Minibinder design against YxaF

The binder covered a largely helical, hydrophobic surface of YxaF, a putative bacterial helix-turn-helix transcriptional regulator, along with neighboring loops and charged side chains.

Target sequence: MVDEKNLSRKERERIFRRKEIMDAAVRFFAQKGFSATTLDEIALASEFGKGTLYNYFSGKEEIYTAIVEEVSATLEEIVKSAIQETSTPIDFIELYTRKLFNYCLNNCFDFILYVREVAHFTTDIYITDRNMIVSRHERVKNLIVERLKEGMVSKTLKKADPEKLSTLYEHLVFPYILFLITAPQQKLDEDEEINLILSVFFNGIIQKTK

Starting binder, 76 residues: MRSRYRSSDREELRKILFDLAKEIEDEAEELAKENGDSGALKLFLKAVKDFRKNDGSDLSLFLFLSVLFYFFFFFS

Co-folded model of the target and the binder:
């Protein structure tokens, strides 16, 4: 009820057309960056006329920022949905990890474009609204920290610094996903890799009775 | 699905990482000239150079990605 049911047919069609343009553009931006990508290339790849693109976006900057900000927003929704769908911190970590793998593997060029843009925060050469992206990441981390604290209070997790533990989790999962999709000549079994990550993390943090 | 990973995409994604590493190396070297070297910046540059030099061997790739995300999560 709260989502696309409230939209007119014209609004749903507009959302769909914007998505088609973003899909056509994402590989160009990921491959050669913002500056080297032209609106003409995007128009040709999306099979729209350039004038038609202007019905949906003001230019290539808006297309680029829309893609990166959609990834940022989706990463926040993933943590929120994992919280809503689970009742224990251990189940939360498992579901969150599975949702992250699923998203990144199903949107690999969007994900690598996001990484490319955020990497430039370190050198101050970026296009997006950095403060919005950083604020979203801070909210995500705080939600993870709160769940880890709950596990420590309930003694299902070992007592540790929950902010450091959240940081270690992120440094385990995100670089590993990117490694898996870019390393040469490896068979990728998503479930096997998720189970490996979870095994490493849980054996280090779960409080054992006895 | 808009950008679903396929094994056939691996080489393209890897090239994107190589190109990113070159961009970041150039930018970080310029930043070091302007602001002086730091221990963290030196480690970052070494990981980037090792990744590019070793044609993205698995170890150098993992070290590069680890350092990249370290700067993303701590300096964003």
């Amino acid at each position: 009820m709260v989502d696309e049911k409230n939209l007119s047919r014209k609004e749903r069609e507009r959302i769909f057309r914007r998505k088609e343009i973003m899909d056509a553009a994402v590989r160009f931006f990921a491959q050669k960056g913002f500056s080297a990508t032209t609106l003409d290339e995007i128009a040709l790849a999306s099979e729209f006329g350039k004038g038609t693109l202007y019905n949906y976006f003001s230019g290539k900057e808006e297309i680029y920022t829309a893609i990166v900000e959609e990834v940022s927003a989706t990463l926040e929704e993933i943590v929120k949905s994992a919280i809503q769908e689970t009742s224990t911190p251990i189940d939360f970590i498992e579901l969150y990890t599975r949702k992250l793998f699923n998203y990144c593997l199903n949107n690999c060029f969007d994900f690598i474009l996001y990484v490319r843009e955020v990497a430039h925060f370190t050198t101050d050469i970026y296009i997006t609204d950095r403060n919005m992206i950083v604020s979203r990441h801070e909210r995500v981390k705080n939600l993870i920290v709160e769940r880890l604290k709950e596990g420590m209070v309930s003694k299902t997790l070992k007592k540790a610094d929950p902010e450091k533990l959240s940081t270690l989790y992120e440094h385990l999962v995100f670089p590993y996903i990117l490694f898996l999709i870019t390393a040469p000549q490896q068979k990728l079994d998503e479930d096997e890799e998720i189970n490996l990550i979870l095994s490493v993390f849980f054996n280090g943090i779960i409080q054992k009775t006895k | 699905m808009r950008s679903r990973y396929r094994s056939s995409d691996r080489e393209e994604l890897r090239k994107i990482l190589f190109d990113l590493a070159k961009e970041i190396e150039d930018e970080a070297e310029e930043l070091a000239k302007e602001n002086g070297d730091s221990g963290a910046l030196k480690l970052f540059l070494k990981a980037v150079k090792d990744f590019r030099k070793n044609d993205g061997s698995d170890l150098s790739l993992f070290l590069f990605l680890s350092v990249l995300f370290y700067f993303f999560f701590f300096f964003s």

At the start, the binder's first helix ran past target Arg27, Phe109, Ile112 and Arg116, while its third helix lay against target Phe174, Pro175, Leu178 and Phe179. A script chose the mutations, and each step was compared with the parent, the best design up to then. All structures and effects on binding were computed rather than measured.

1. Binder mutations Arg10Gln, Arg14Glu, Phe62Pro and Tyr70Leu lowered predicted affinity. The arginines had hydrogen-bonded to the target backbone around Thr182 and Ala183, Phe62 had rested on target Phe179, and Tyr70's backbone had bonded to target His171. The variant could not be placed reliably. Proline may have disrupted the third helix, but its effect was not isolated.

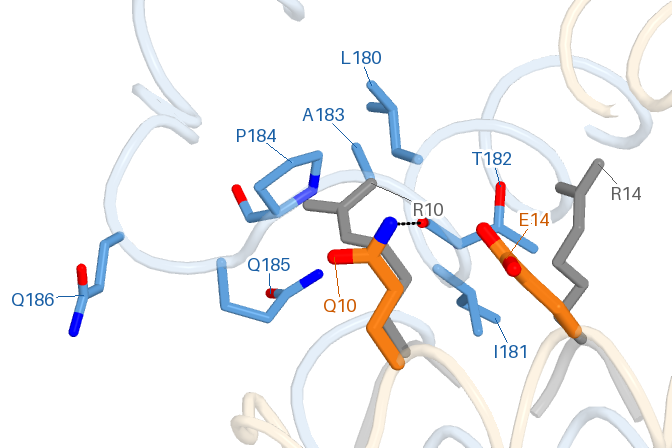
Arg10Gln and Arg14Glu near target Thr182, Ala183 and Pro184, with old side chains gray, new ones orange and target residues blue. Throughout, dashed lines are the polar contacts of just the one model drawn; the discussion ignores those that don't recur across predictions.

2. With Ser3His, Leu20Asp and Phe72Lys, the binder ranked worse. Ser3 had hydrogen-bonded to target Asp110, Leu20 had touched target Arg116 and Ala119, and Phe72 had met target Tyr114 and Val118. The new pose was uncertain, though putting charges into hydrophobic contacts was plausibly costly.

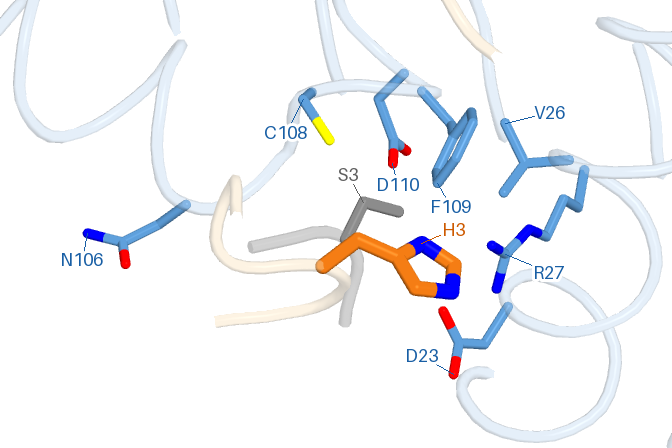
Ser3His near target Cys108, Phe109 and Asp110.

3. Glu12Asp, Asp19Glu, Glu23Gln and Phe72Ile left predicted affinity about the same, so the parent stayed. The shorter Asp12 lost the salt bridge to target Arg27, and Gln23 hydrogen-bonded to target Arg116 in place of a salt bridge. Glu19 remained peripheral, while Ile72 lay against target Val118 and Ala119. The salt bridges may have been dispensable, or their loss offset.

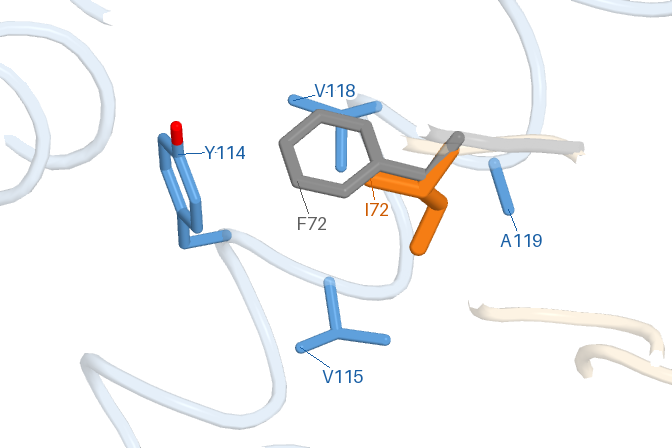
Phe72Ile beside target Tyr114, Val118 and Ala119.

4. Ala28Leu made little difference to the ranking and was not kept. Either binder side chain only grazed target Thr123, so the added bulk apparently found little to cover.

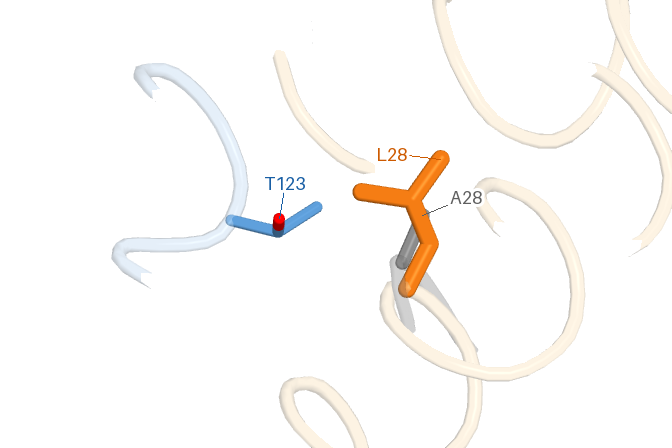
Ala28Leu near target Thr123.

5. The binder carrying Leu20Ile, Leu61Arg and Phe62Leu was predicted to bind better and became the parent. Arg61 retained leucine's contacts with target Phe179 and Ala183 and added a hydrogen bond to target Thr182. Arginine's long stem and polar tip may suit such a mixed site, although the mutations were not separated. Leu62 stayed on target Phe179, and Ile20 kept target Arg116 but left Ala119.

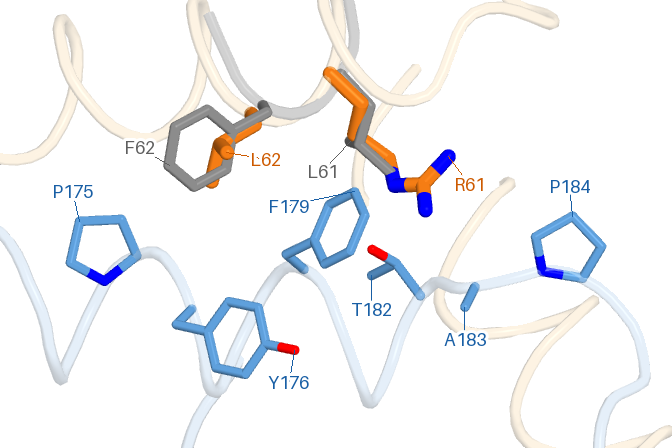
Leu61Arg and Phe62Leu by target Phe179, Thr182 and Ala183.

6. Arg14Trp weakened the modelled interaction. Tryptophan touched target Thr182 as arginine had, but binder Arg61 no longer packed against that threonine, and binder Glu27 lost target Ile125. The rigid ring may have crowded the site.

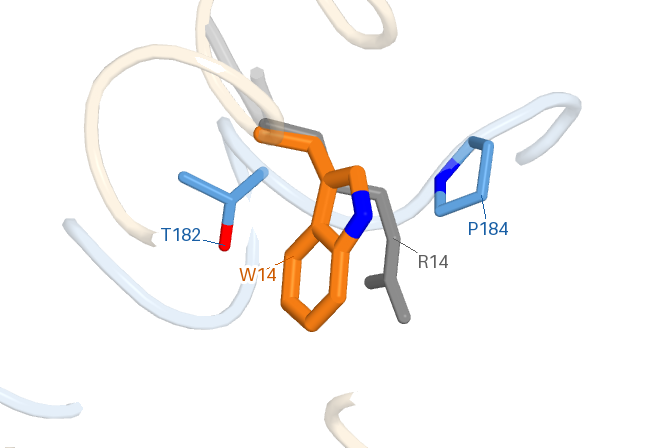
Arg14Trp beside target Thr182 and Pro184.

7. Glu12Tyr, Leu65Gln and Leu68Phe made binding far less likely, by the model. Glu12 had paired with target Arg27 and Gln31, Leu65 had covered target Pro175, Leu178 and Phe179, and Leu68 had touched target Ala119. No dependable pose emerged. Polar glutamine on the hydrophobic patch was one possible cause.

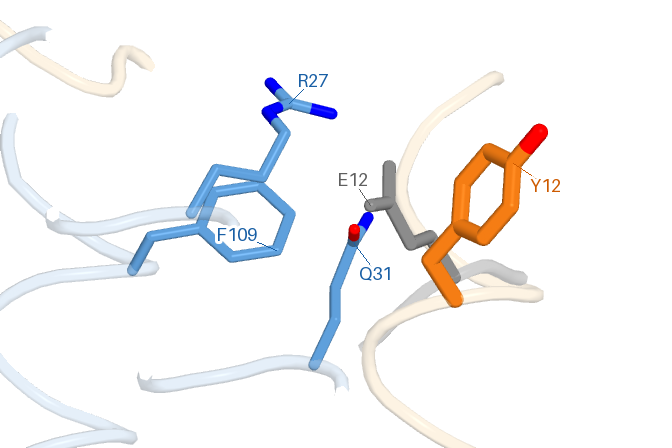
Glu12Tyr near target Arg27, Gln31 and Phe109.

8. Predicted affinity was much lower with Asp9Ala, Ile24Ala and Ser76Leu. The alanines removed Asp9's salt bridge to target Arg27 and the bulk that Ile24 had laid against target Ala119 and His120. Ser76 had only brushed target His137 and Glu138. With the variant's position unresolved, the loss could not be assigned to one mutation.

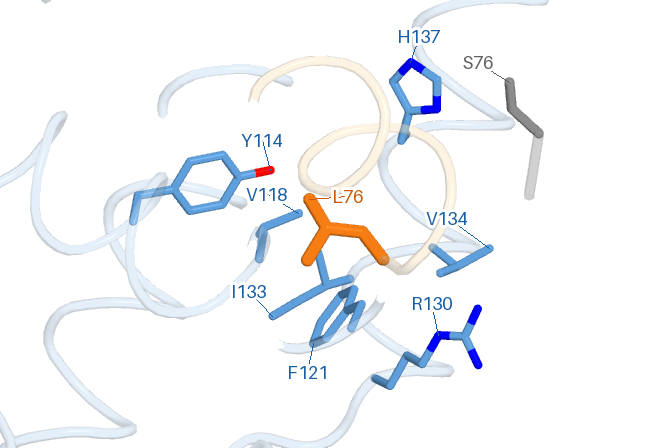
Ser76Leu overlaid on the parent's pose, near target Ile133, Val134 and His137.

9. Tyr5Val, Leu13Arg and Asp58Ser gave a binder that ranked worse and lacked a trustworthy pose. Tyr5 had contacted target Leu105 and Leu188, and Asp58 had contacted target Phe179. Leu13 had sat among target Cys108, Phe109, Ile112 and Ile181, a nonpolar setting probably ill suited to arginine.

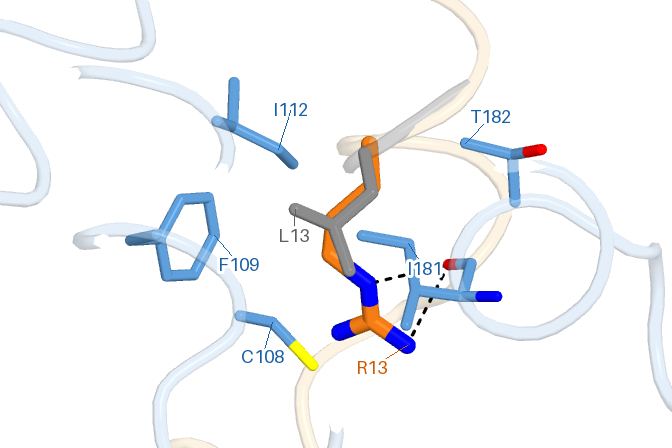
Leu13Arg among target Cys108, Phe109, Ile112 and Ile181.

10. The combination of Asp9Val, Arg10Gln and Glu23Met was predicted to bind far worse. It removed the binder's acidic partners for target Arg27 at position 9 and for target Arg116, along with an arginine that had bonded to the backbone of target Gln186. The model settled on no clear arrangement, but lost charge pairing may have contributed.

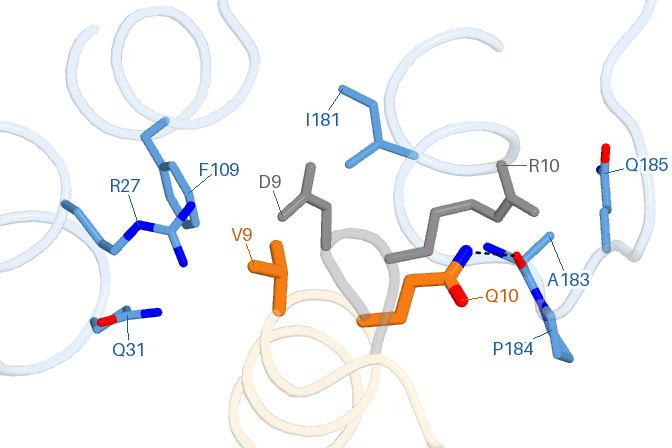
Arg10Gln and Asp9Val with target Arg27, Phe109, Ile181 and Ala183.

11. Phe75Trp left the modelled interaction essentially unchanged and was not carried forward. Tryptophan kept the contact with target Phe121 but lost Val134. Binder Phe44 gained contact with target Phe121 while binder Glu27 left target Thr123, so gains and losses may have cancelled.

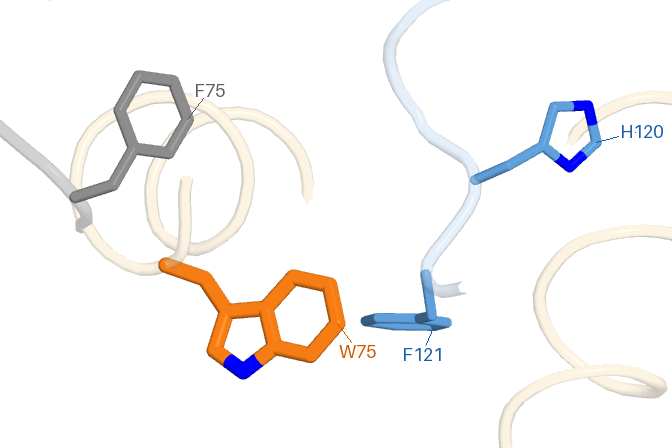
Phe75Trp near target His120 and Phe121, with the parent overlaid on the new pose.

12. After Glu23Ala, Glu27Arg and Leu61Arg's replacement by phenylalanine (Arg61Phe), the binder ranked far worse. Glu23 had paired with target Arg116, Glu27 had hydrogen-bonded to target His120 and Thr123, and Arg61 to target Thr182. The new pose was unreliable, but alanine and phenylalanine side chains could not have supplied such bonds, and position 27 had reversed its charge.

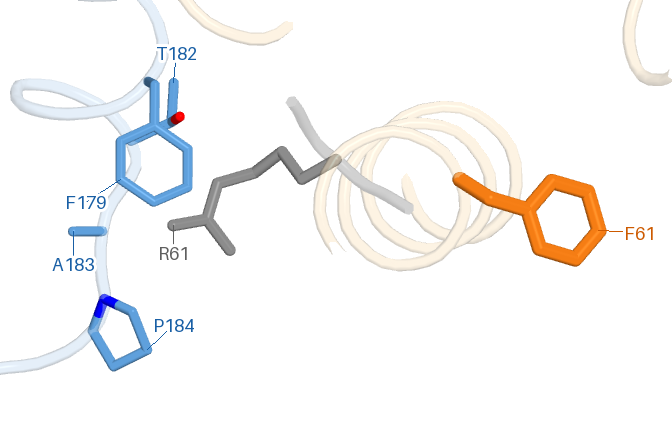
Arg61Phe overlaid on the parent's pose, by target Phe179, Thr182 and Ala183.

13. Arg4Asn, Leu31Tyr and Arg61Asn reduced predicted affinity. Binder Arg4 had formed a salt bridge with target Glu190, and binder Leu31 had touched target Thr123. Asparagine may have been too short to span target Phe179 and Thr182 as Arg61 had, though there was no firm pose to check this against.

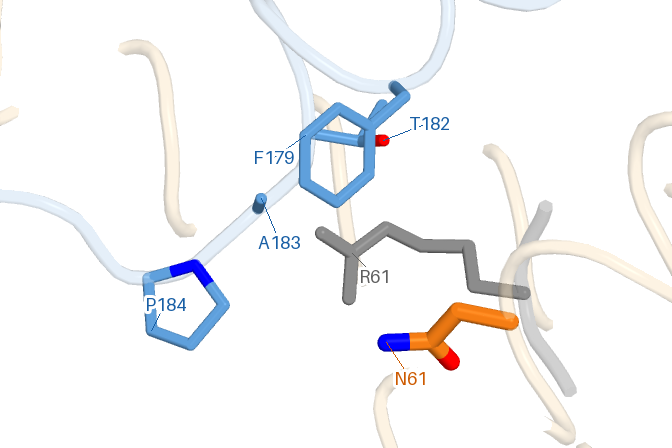
Arg61Asn near target Phe179, Thr182 and Ala183.

14. Arg14Asn strengthened the modelled interaction and gave the new parent. Asparagine touched target Pro184 as well as Thr182. Given tryptophan's result in step 6, a compact side chain seemed to fit better here. Farther away, binder Glu27, Ala28 and Phe44 gained contacts with target Phe121, so the benefit may not have been purely local.

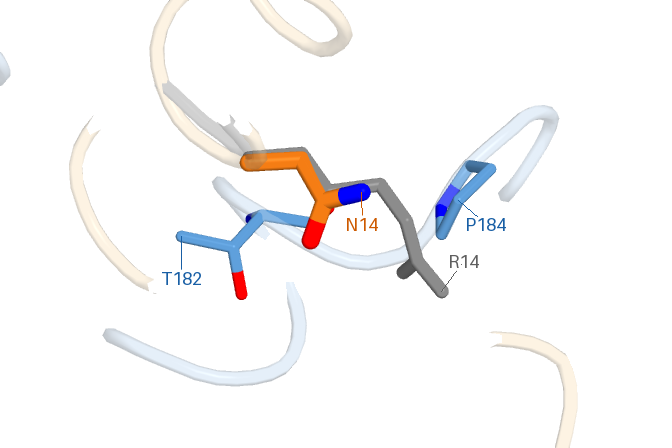
Arg14Asn beside target Thr182 and Pro184.

15. With Ile16Val, the binder was predicted to bind worse. Valine still met target Ala30, Gln31 and Ile112 but no longer reached Phe109. Isoleucine's extra carbon probably helped fill this site.

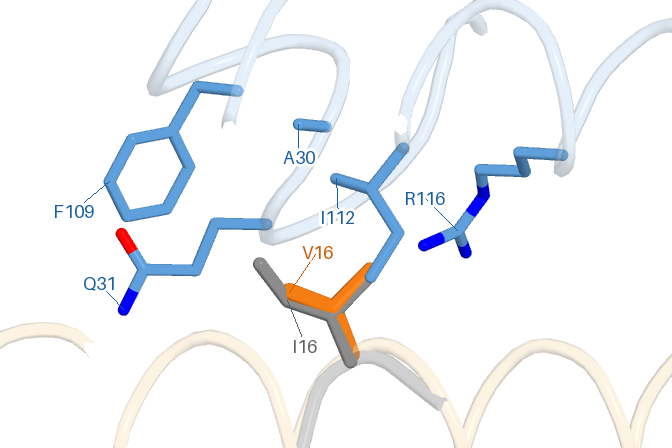
Ile16Val among target Ala30, Gln31, Phe109 and Ile112.

16. Ser3Lys, Phe44Leu, Phe72Ile and Ser76Leu raised predicted affinity greatly and were kept. Ile72 lay on target Val118 and Ala119, where phenylalanine had touched Ala119, His120 and Phe121. Leu76 packed against target His137, whereas serine had only skimmed target Val134. Leu44 stayed on target Phe121, and the previously unengaged position 3 just reached target Asn106. Closer hydrophobic packing at the binder's C-terminal end may have helped. However, Phe72Ile had been in a neutral set in step 3 and Ser76Leu in a losing one in step 8, so neither earned credit alone.

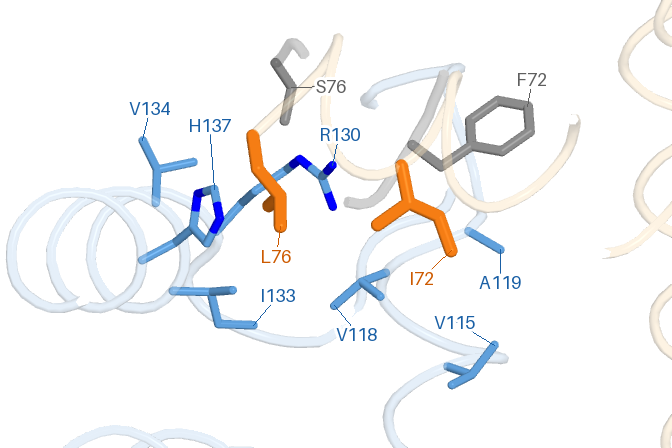
Phe72Ile and Ser76Leu with target Val118, Ala119, Val134 and His137.

The design from step 16 was the best overall. It carried Ser3Lys, Arg14Asn, Leu20Ile, Phe44Leu, Leu61Arg, Phe62Leu, Phe72Ile and Ser76Leu, and was predicted to bind far better than the start, with a confidently modelled interface.

Final binder: MRKRYRSSDREELNKILFDIAKEIEDEAEELAKENGDSGALKLLLKAVKDFRKNDGSDLSRLLFLSVLFYFIFFFL

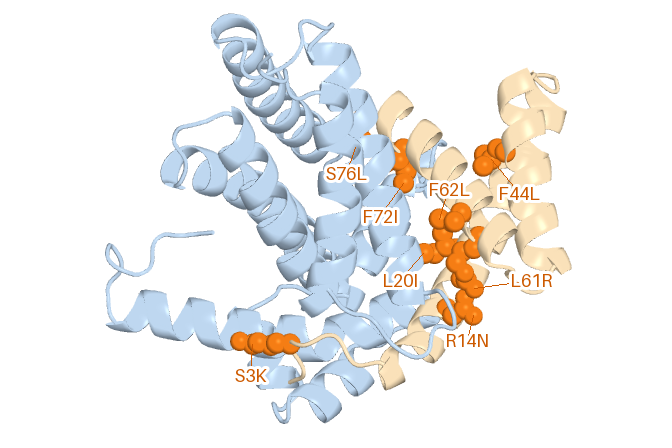
The final complex, with the target pale blue, the binder pale orange and side chains differing from the start as orange spheres.

The predictions favored a hydrophobic core on the binder. Leu13 and Ile16 covered target Phe109 and Ile112, while Leu62, Leu65, Phe69 and Phe73 covered the target stretch from Phe174 to Phe179. Aliphatic side chains at binder positions 20, 24, 44, 72 and 76 extended the packing over target Arg116, Val118, Ala119, Phe121 and His137.

Around that core, the best-ranked binder kept acids at positions 9 and 12 for target Arg27, at 23 for target Arg116 and at 27 for target His120. Near target Thr182, it had a long hydrogen-bond donor at 61 and a compact polar residue at 14.

Single mutations gave the clearest things to avoid, namely a bulky ring at binder position 14 and a shorter side chain at 16. Added bulk at 28 or 75 brought no predicted gain. More tentatively, since the evidence came from combined mutations, the predictions disfavored charged or polar residues in the core, proline in the third helix, and replacing the acids with nonpolar or basic residues.